# Reshaping a nanobody against a Brevibacillus YopX family protein

The target was a YopX family protein from Brevibacillus. Its site combined aromatic and aliphatic side chains on helices and a strand with several nearby arginines and lysines.

Target sequence: MLEIKFQLWDEIRKQMWTWEQLIALESNTGRKQFLYQAIVGPPKKRILRIYTGLKDRNGMEIYEGDIVPLVGLPITPEEIKAVVVYDTTKGRFLLSPVNCYLQNAGSGSWTGFDLQQAKFGKGVIGNIYENPDLLQVGGK

Starting nanobody (VHH): QVQLQESGGGLVQPGGSLRLSCAASGDIDSIDDVGWYRQSPGKQRELVATILGDVAIDHVYSVKGRFTISRENAKNAWYLQMNSLKPEDTGVYYCHAVTDDDEESWGQGTQVTVSS

Here is the predicted structure of the unmutated complex.
């Protein structure tokens, strides 16, 4: 069964909010509608990250914007890093190599590999919000 | 407009405790959440804990549940209880508020020094 949940990157506080934290906030009756504001407010202030429904080999849930290594690619024997993106033209998640991600960020159409490739490496190593330094490694 | 004033900092021995206070004035009904940040010498300011409404959330993994944020509604005040203090907790602690319009307000900071 597809499990529907999110994480939220809070640009104002520079903080990643887990699903459990978001649910705790929504359970408080005197609390402002934090998830609602993430949906209807300015998109760059609060960024919802969708759970892909896939866990990596370590049991870590894979979210949109996660960075994962790819291994066993025919082009290179070396491990490369990829970003989990949602491709609106294909209606699914992809793993976009960091250099492709950086060249094409914001277009809605992505170059990348099938999400299932995330299961074959060492798993999620960070995300584009908390670990932007992981995006600096790669070709220019 | 929201104004914030911190108090309760000082010098404390390792293993000791401090309670920081943040008093708000002005348009306090607009405050959505309050957080405590700290800035150690030579480091960037980091979020330590946040309280939204009456839901408290720890944000800095290095404090590992040693710090507790709370609110006293009758006094329009927020607290950071800091227990089991370590020298690496030394720094300036800032109260930070975000309004329902996403406007930010910062206090001027209070010094916490953990030294034997």
């Amino acid at each position: 069964m597809l499990e529907i949940k999110f994480q939220l990157w809070d640009e104002i506080r520079k903080q990643m909010w887990t699903w459990e934290q978001l649910i705790a906030l929504e359970s408080n009756t005197g609390r402002k509608q934090f998830l609602y504001q993430a949906i209807v407010g300015p998109p760059k202030k609060r960024i919802l990250r969708i759970y892909t429904g896939l866990k990596d080999r370590n049991g870590m849930e894979i979210y949109e914007g996660d960075i994962v290594p790819l291994v066993g690619l025919p082009i290179t024997p070396e491990e490369i890093k990829a970003v989990v993106v949602y491709d609106t033209t294909k209606g699914r998640f992809l793993l976009s190599p960091v250099n492709c991600y950086l060249q094409n960020a914001g277009s809605g159409s992505w170059t990348g590999f099938d999400l299932q490739q995330a299961k074959f490496g060492k798993g999620v190593i960070g995300n584009i919000y908390e670990n932007p330094d992981l995006l600096q490694v790669g070709g220019k | 407009q929201v104004q914030l004033q911190e108090s309760g900092g000082g010098l404390v021995q390792p293993g000791g405790s401090l309670r920081l206070s943040c008093a708000a004035s002005g348009d306090i009904d607009s405050i959505d959440d309050v957080g405590w940040y700290r800035q150690s010498p030579g480091k960037q300011r980091e979020l330590v804990a946040t309280i939204l409404g009456d839901v408290a959330i720890d944000h800095v993994y290095s404090v590992k549940g040693r710090f507790t944020i709370s609110r006293e509604n009758a006094k329009n005040a927020w607290y950071l209880q800091m227990n089991s203090l370590k020298p690496e907790d030394t720094g300036v602690y800032y109260c930070h508020a975000v309004t329902d319009d996403d406007e930010e307000s910062w206090g001027q900071g209070t010094q916490v020094t953990v030294s034997s």

Every structure and binding effect described here was computed, not measured. Numbering runs sequentially along each chain and follows no antibody scheme. The parent sequence means the best design at the time a mutant was made.

## 1. D32→F and D102→A

Both binder aspartates formed salt bridges: D32 in CDR1 with target R31, and D102 in CDR3 with target K45 and R46. Following the swaps, the predicted complex was far more stable, and both were carried forward.

F32 settled against target F34, Q37, A38 and R46, while A102 met target P42 and K45. Burying nonpolar surface plausibly outweighed the lost charge pairs, though neither swap was tested alone.

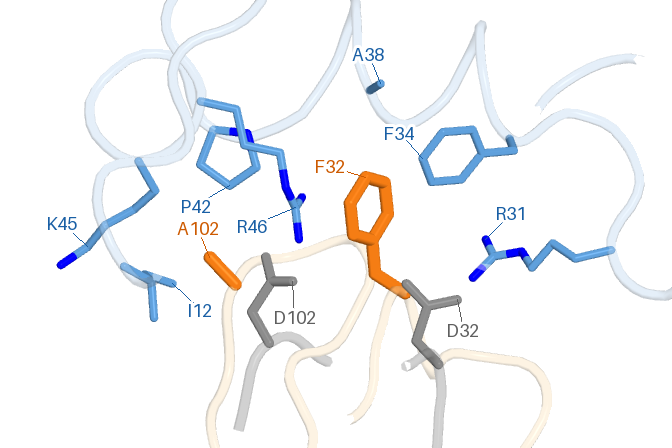
D32→F and D102→A, with old side chains gray, new ones orange, and target residues including R31, F34 and K45 blue. The close-ups each come from a single predicted structure, whose polar contacts are dashed; the text follows the consensus of the predictions, so the two can differ.

## 2. F32→S and D100→P

F32 lay on the target's F34 patch, while binder D100 paired with target R31, touched Q37 and made a backbone hydrogen bond with R46. The predicted effect on binding, judged against the parent sequence, was a reduction.

Serine reached only target F34, and proline touched F34 and Q37 without either polar interaction. Either loss could have mattered.

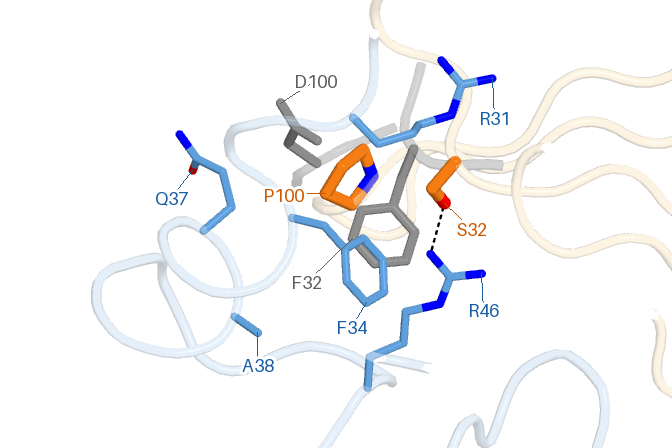
F32→S and D100→P beside target R31, F34, Q37 and R46.

## 3. F32→D, L52→A and I57→T

Along with the F32 ring, this mutant replaced CDR2's L52, which touched target W17, L25 and F34, and I57, which touched Q15 and W17. Computed affinity turned out lower.

D32 bridged to target R31 and R46, A52 kept only F34, and T57 hydrogen-bonded to Q15. The polar gains apparently did not repay the lost hydrophobic cover.

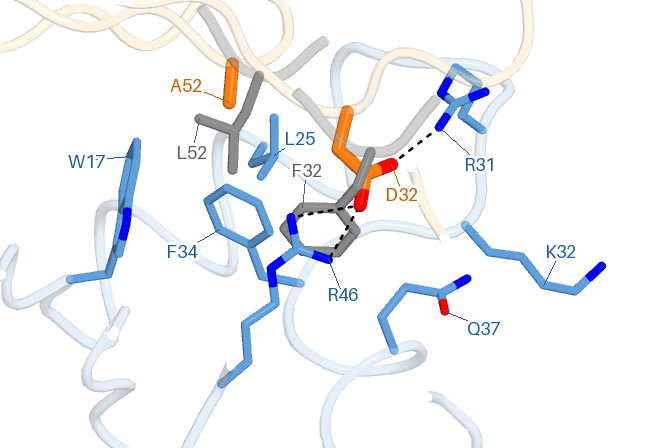
F32→D and L52→A with target W17, L25, F34 and R46.

## 4. F32→D and I57→V

Binder F32 covered the target's F34 patch, and I57 rested on target Q15 and W17. The predicted affinity of this mutant was compromised.

Valine still reached target W17, and D32 paired with target K45 and R46. Losing the ring was the larger chemical change, but the shorter valine may have contributed.

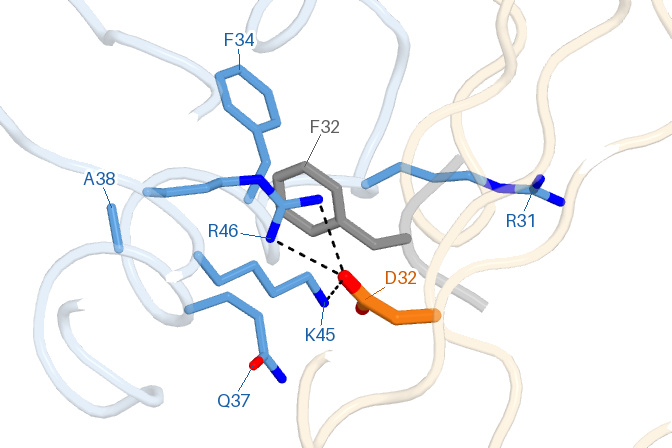
F32→D near target F34, K45 and R46.

## 5. F32→D and D33→S

Next to F32 and its hydrophobic contacts, binder D33 formed a salt bridge with target R13 while sitting near the like-charged target D10. I'd call this pair a predicted loser for binding.

S33 held target R13 through hydrogen bonds, and D32 paired with target R46. Any relief from repulsion seemed too small to offset the missing ring and R13 bridge.

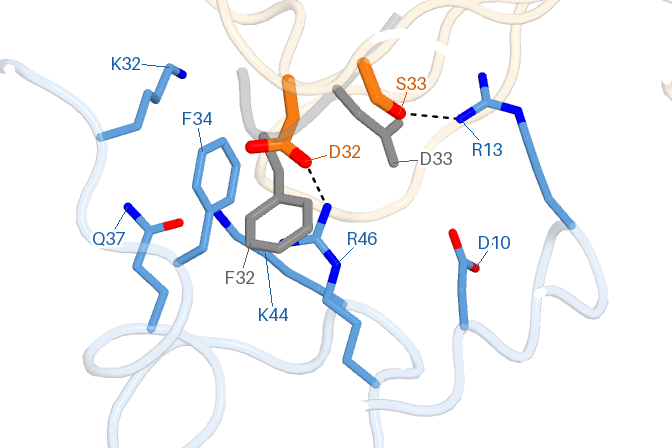
F32→D and D33→S with target D10, R13, F34 and R46.

## 6. G35→L, V98→I and D101→A

Binder G35 grazed target R13, V98 leaned on target I12, and D101 just reached target P42. With these swaps, the binder was predicted to rank far below the parent sequence.

No reliable pose emerged, so contacts could not explain the drop. Crowding from leucine in a glycine's place was one possibility.

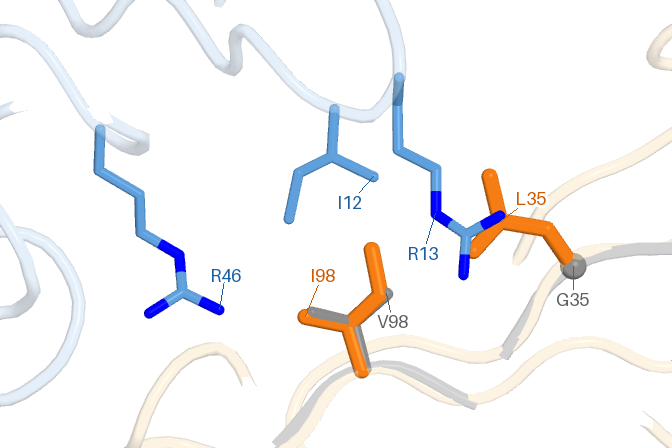
V98→I and G35→L laid onto the parent's pose, near target I12, R13 and R46.

## 7. F32→D, D33→S and I57→T

These binder residues had engaged the target's F34 patch, R13, and Q15 with W17, respectively. Following the swaps, the modelled complex was about equally stable, and the parent sequence stayed.

D32 touched target F34 and bridged to K32 and R46, S33 hydrogen-bonded to R13, and T57 kept W17. Only T57 distinguished this from mutant 5, so it seemed to help in this background, for reasons the contacts left unclear.

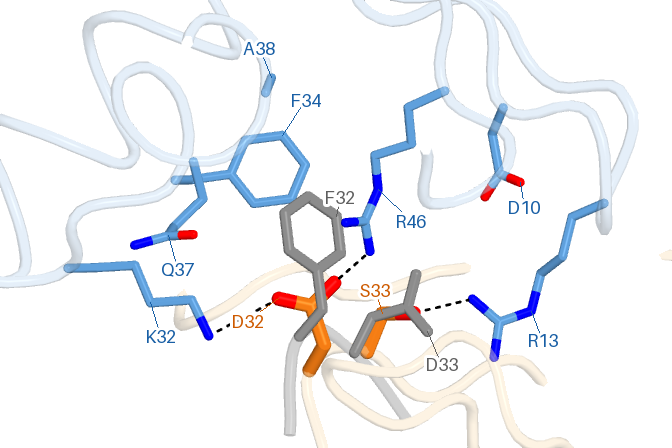
F32→D and D33→S among target R13, K32, F34 and R46.

## 8. I31→W, I57→F and H59→N

Binder I31 made a backbone hydrogen bond with target R31, I57 lay against Q15 and W17, and H59 brushed Q15. Against the parent sequence, the computed effect on binding was a large reduction.

The binder could not be placed with confidence. Two bulky aromatics may have been hard to accommodate, but that remained a guess.

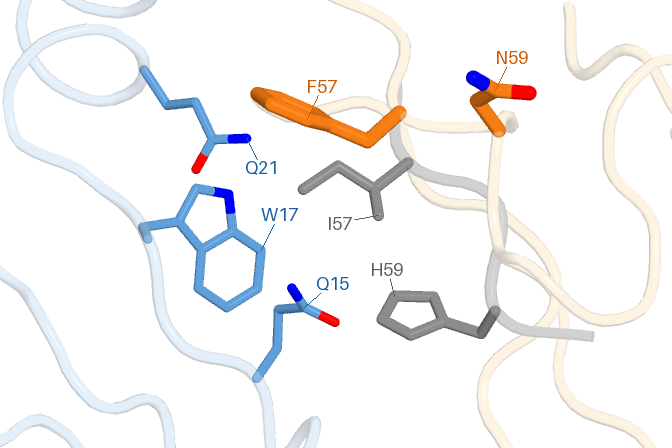
I57→F and H59→N with target Q15, W17 and Q21.

## 9. D33→R and L52→V

Binder D33 paired with target R13, and L52 spanned target W17, L25 and F34. Predicted affinity turned out far lower.

There was no dependable pose to inspect. Arginine would probably repel target R13, and the shorter, branched valine might reach the hydrophobic surface poorly.

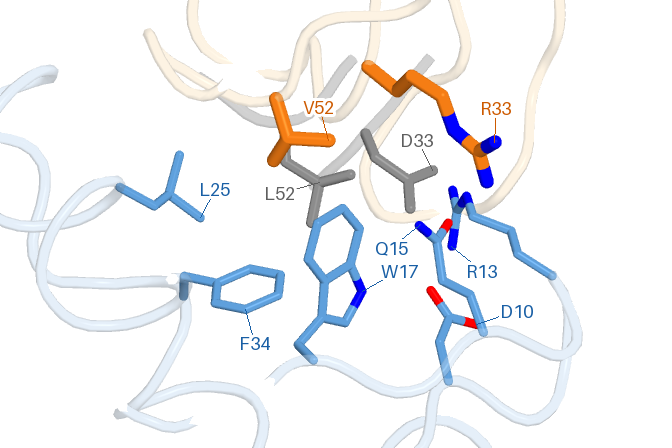
L52→V and D33→R with target R13, W17, L25 and F34.

## 10. L52→M and A56→V

Binder L52 sat on target W17, L25 and F34, whereas A56 had no consistent partner. Predicted affinity was improved, and both swaps joined the parent sequence.

M52 touched the same residues, and V56 still lacked a steady contact. Elsewhere, binder T50 and H59 gained hydrogen bonds to target Q15, and D29 one to target K32, while links to target R31 were lost. Flexible methionine may have let the loops resettle, though valine could also have contributed.

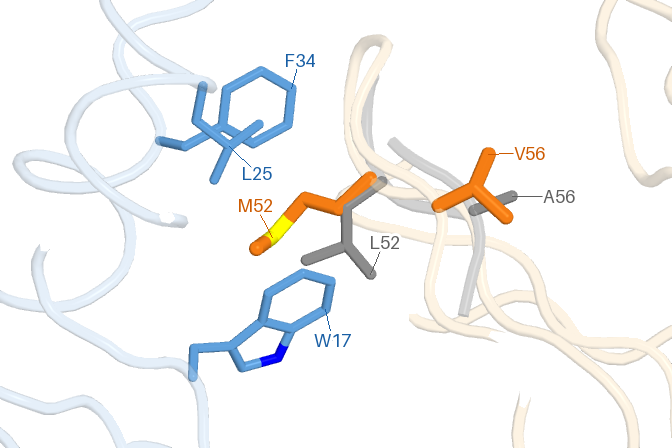
L52→M and A56→V with target W17, L25 and F34.

## 11. G35→L and V55→Y

Binder G35 scarcely met target R13, while V55 nestled against target W17, A24 and L25. I'd call the combination a loser for modelled binding.

The nanobody took a different pose, with L35 on target I12 and R13 and Y55 on target F34. The added bulk probably did not fit the earlier arrangement.

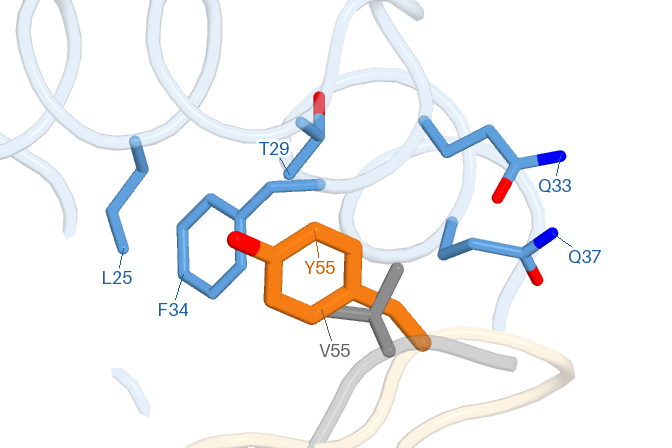
V55→Y near target L25 and F34, with the old binder laid onto the new pose.

## 12. F32→V and V98→A

Binder F32 contacted target F34, Q37 and R46, and V98 contacted target I12. With both shortened, the predicted ranking fell far below the parent sequence.

The pose shifted, leaving V32 on target L25 and F34, while A98 kept I12. Hydrophobic character alone seemed insufficient, with size probably mattering at one or both positions.

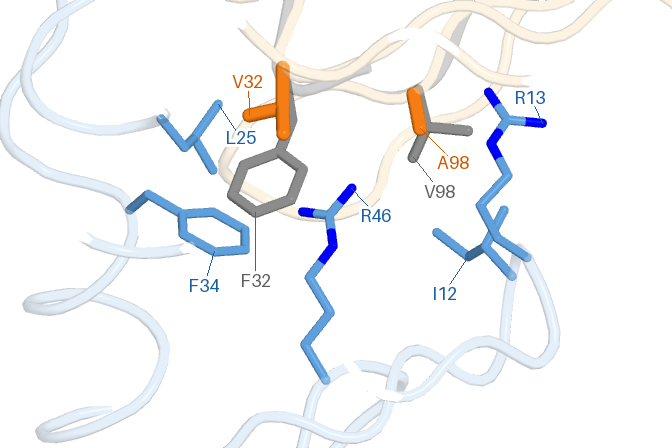
F32→V and V98→A near target I12, L25 and F34, with the old binder laid onto the new pose.

## 13. D54→G, I57→T and D58→N

In CDR2, D54 skimmed target N28, I57 touched target W17 and Q21, and D58 had no regular contact. Following these swaps, the predicted complex was more stable, and all three were kept.

N58 lay against target W17 and hydrogen-bonded to Q21, while G54 and T57 made little contact. Binder S30 and I31 gained backbone hydrogen bonds with target K32. A neutral amide plausibly suited the tryptophan better than a carboxylate, but the credit could not be divided.

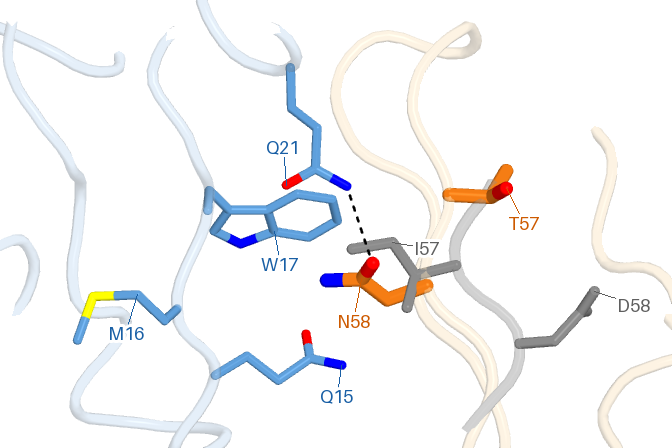
I57→T and D58→N beside target Q15, W17 and Q21.

## 14. D33→P and T99→S

Binder D33 held its salt bridge to target R13, and T99 made a backbone hydrogen bond with target R46. The modelled effect on binding was a large reduction from the parent sequence.

P33 touched target W17 and had only a backbone bond with R13, while S99 lost steady contact. Binder residues 29 to 31 all released target K32, suggesting that proline distorted CDR1.

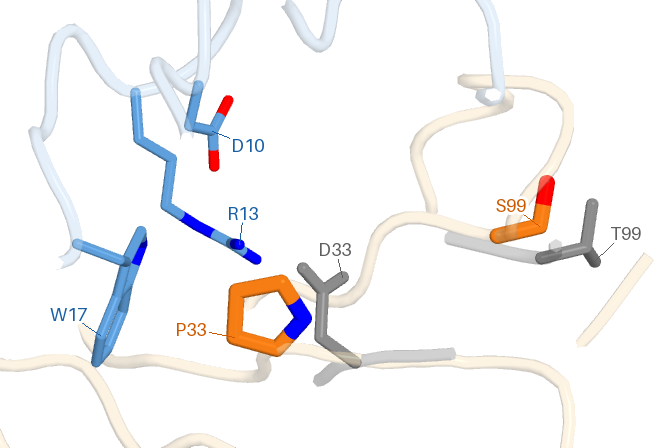
D33→P and T99→S with target D10, R13 and W17.

## 15. F32→D, M52→A and N58→F

Binder F32 occupied the target's F34 patch, M52 covered target W17 and L25, and N58 engaged W17 and Q21. Computed affinity came out far lower.

D32 kept target F34 and paired with R46, A52 still reached W17 and L25, and F58 moved to Q15. Thinner packing and the lost hydrogen bond to target Q21 were plausible costs.

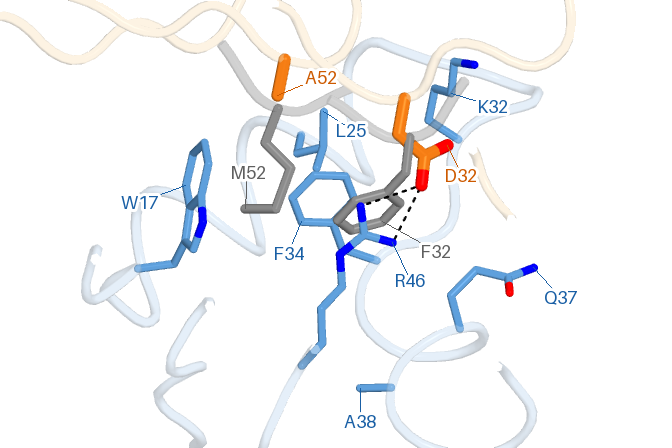
F32→D and M52→A among target W17, L25, F34 and R46.

## 16. F32→Y and V34→L

Binder F32 rested on target F34, Q37, A38 and R46, and binder V34 only grazed target R13. Predicted affinity was severely compromised.

Y32 hydrogen-bonded to the backbone of target F34 but lost A38, while L34 remained marginal. Such modest changes explained the drop poorly. The hydroxyl may have fitted badly, or leucine may have disturbed the binder's own packing.

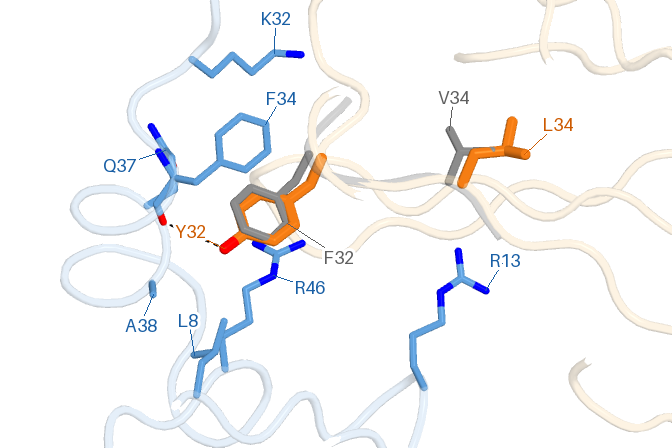
F32→Y and V34→L near target R13, F34, A38 and R46.

## 17. D33→S, G53→M and D101→E

Binder D33 paired with target R13, G53 made a backbone hydrogen bond with target N28, and D101 brushed target P42. I'd call this set a predicted loser for binding.

S33 hydrogen-bonded to target R13, M53 traded N28 for F34, and E101 stayed peripheral. Losing the salt bridge or glycine's backbone freedom could have been responsible.

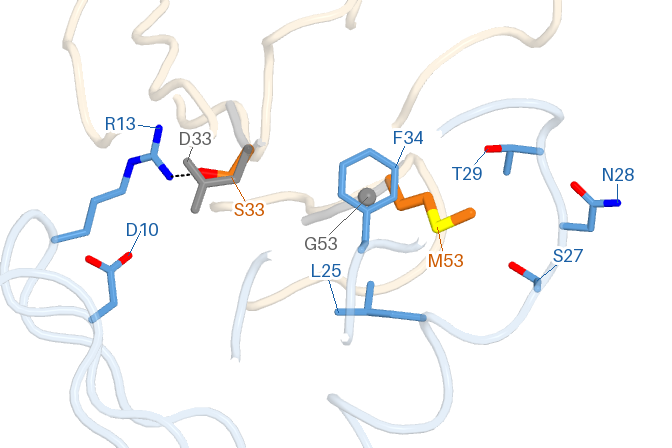
G53→M and D33→S with target R13, N28 and F34.

## 18. M52→L and A102→D

These swaps restored starting residues where M52 touched target W17 and L25 and A102 touched target P42 and K45. With them, the binder was predicted to rank far below the parent sequence.

L52 kept methionine's partners, while D102 bridged to target R46 but left P42. The binder also lost hydrogen bonds from S30 to target K32 and from G53 to target N28. Stripping water from aspartate may have cost more than the bridge returned, though leucine could have shared the blame.

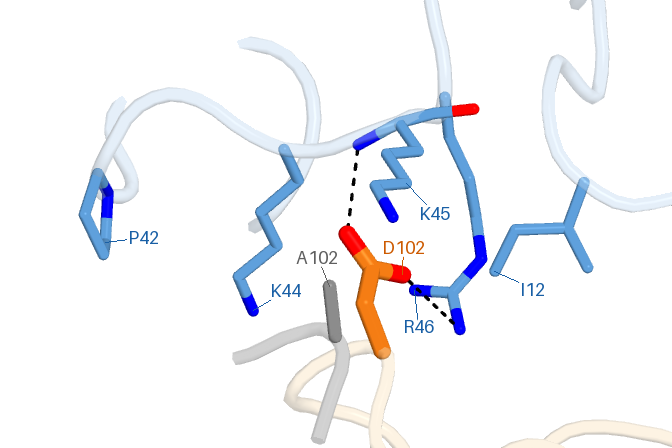
A102→D beside target I12, P42, K45 and R46.

## What this target wants

The best design was mutant 13, predicted to bind far better than the start. It carried D32→F, L52→M, D54→G, A56→V, I57→T, D58→N and D102→A.

Final sequence: QVQLQESGGGLVQPGGSLRLSCAASGDIDSIFDVGWYRQSPGKQRELVATIMGGVVTNHVYSVKGRFTISRENAKNAWYLQMNSLKPEDTGVYYCHAVTDDAEESWGQGTQVTVSS

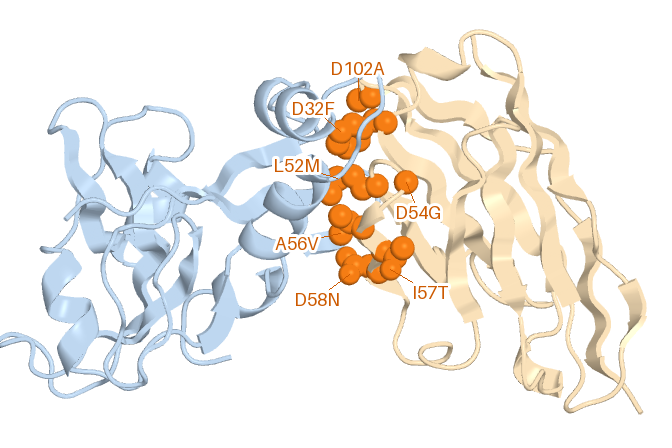
The final complex, with the target pale blue, the binder pale orange, and side chains that differ from the start as orange spheres.

Since the swaps came in groups, preferences at single positions remain inferences. In CDR1, the predictions favored phenylalanine at 32 against target F34, Q37, A38 and R46, aspartate at 33 facing target R13, and a backbone at 29 to 31 able to hydrogen-bond with target K32.

In CDR2, they favored methionine at 52 and valines at 55 and 56 over the target's W17 and L25 surface, glycine at 53 beside target N28, and a neutral amide at 58 reaching target Q21. In CDR3, they favored valine at 98 on target I12, T99 and D100 making backbone bonds with target R46, and a small, uncharged residue at 102.

They generally disfavored mutants with extra bulk at binder positions 35, 53 or 55, or with arginine or proline at 33. Despite the site's many positive charges, trading nonpolar contacts for salt bridges did not pay in these models: putting aspartate back at 32 or 102 gave a tie at best.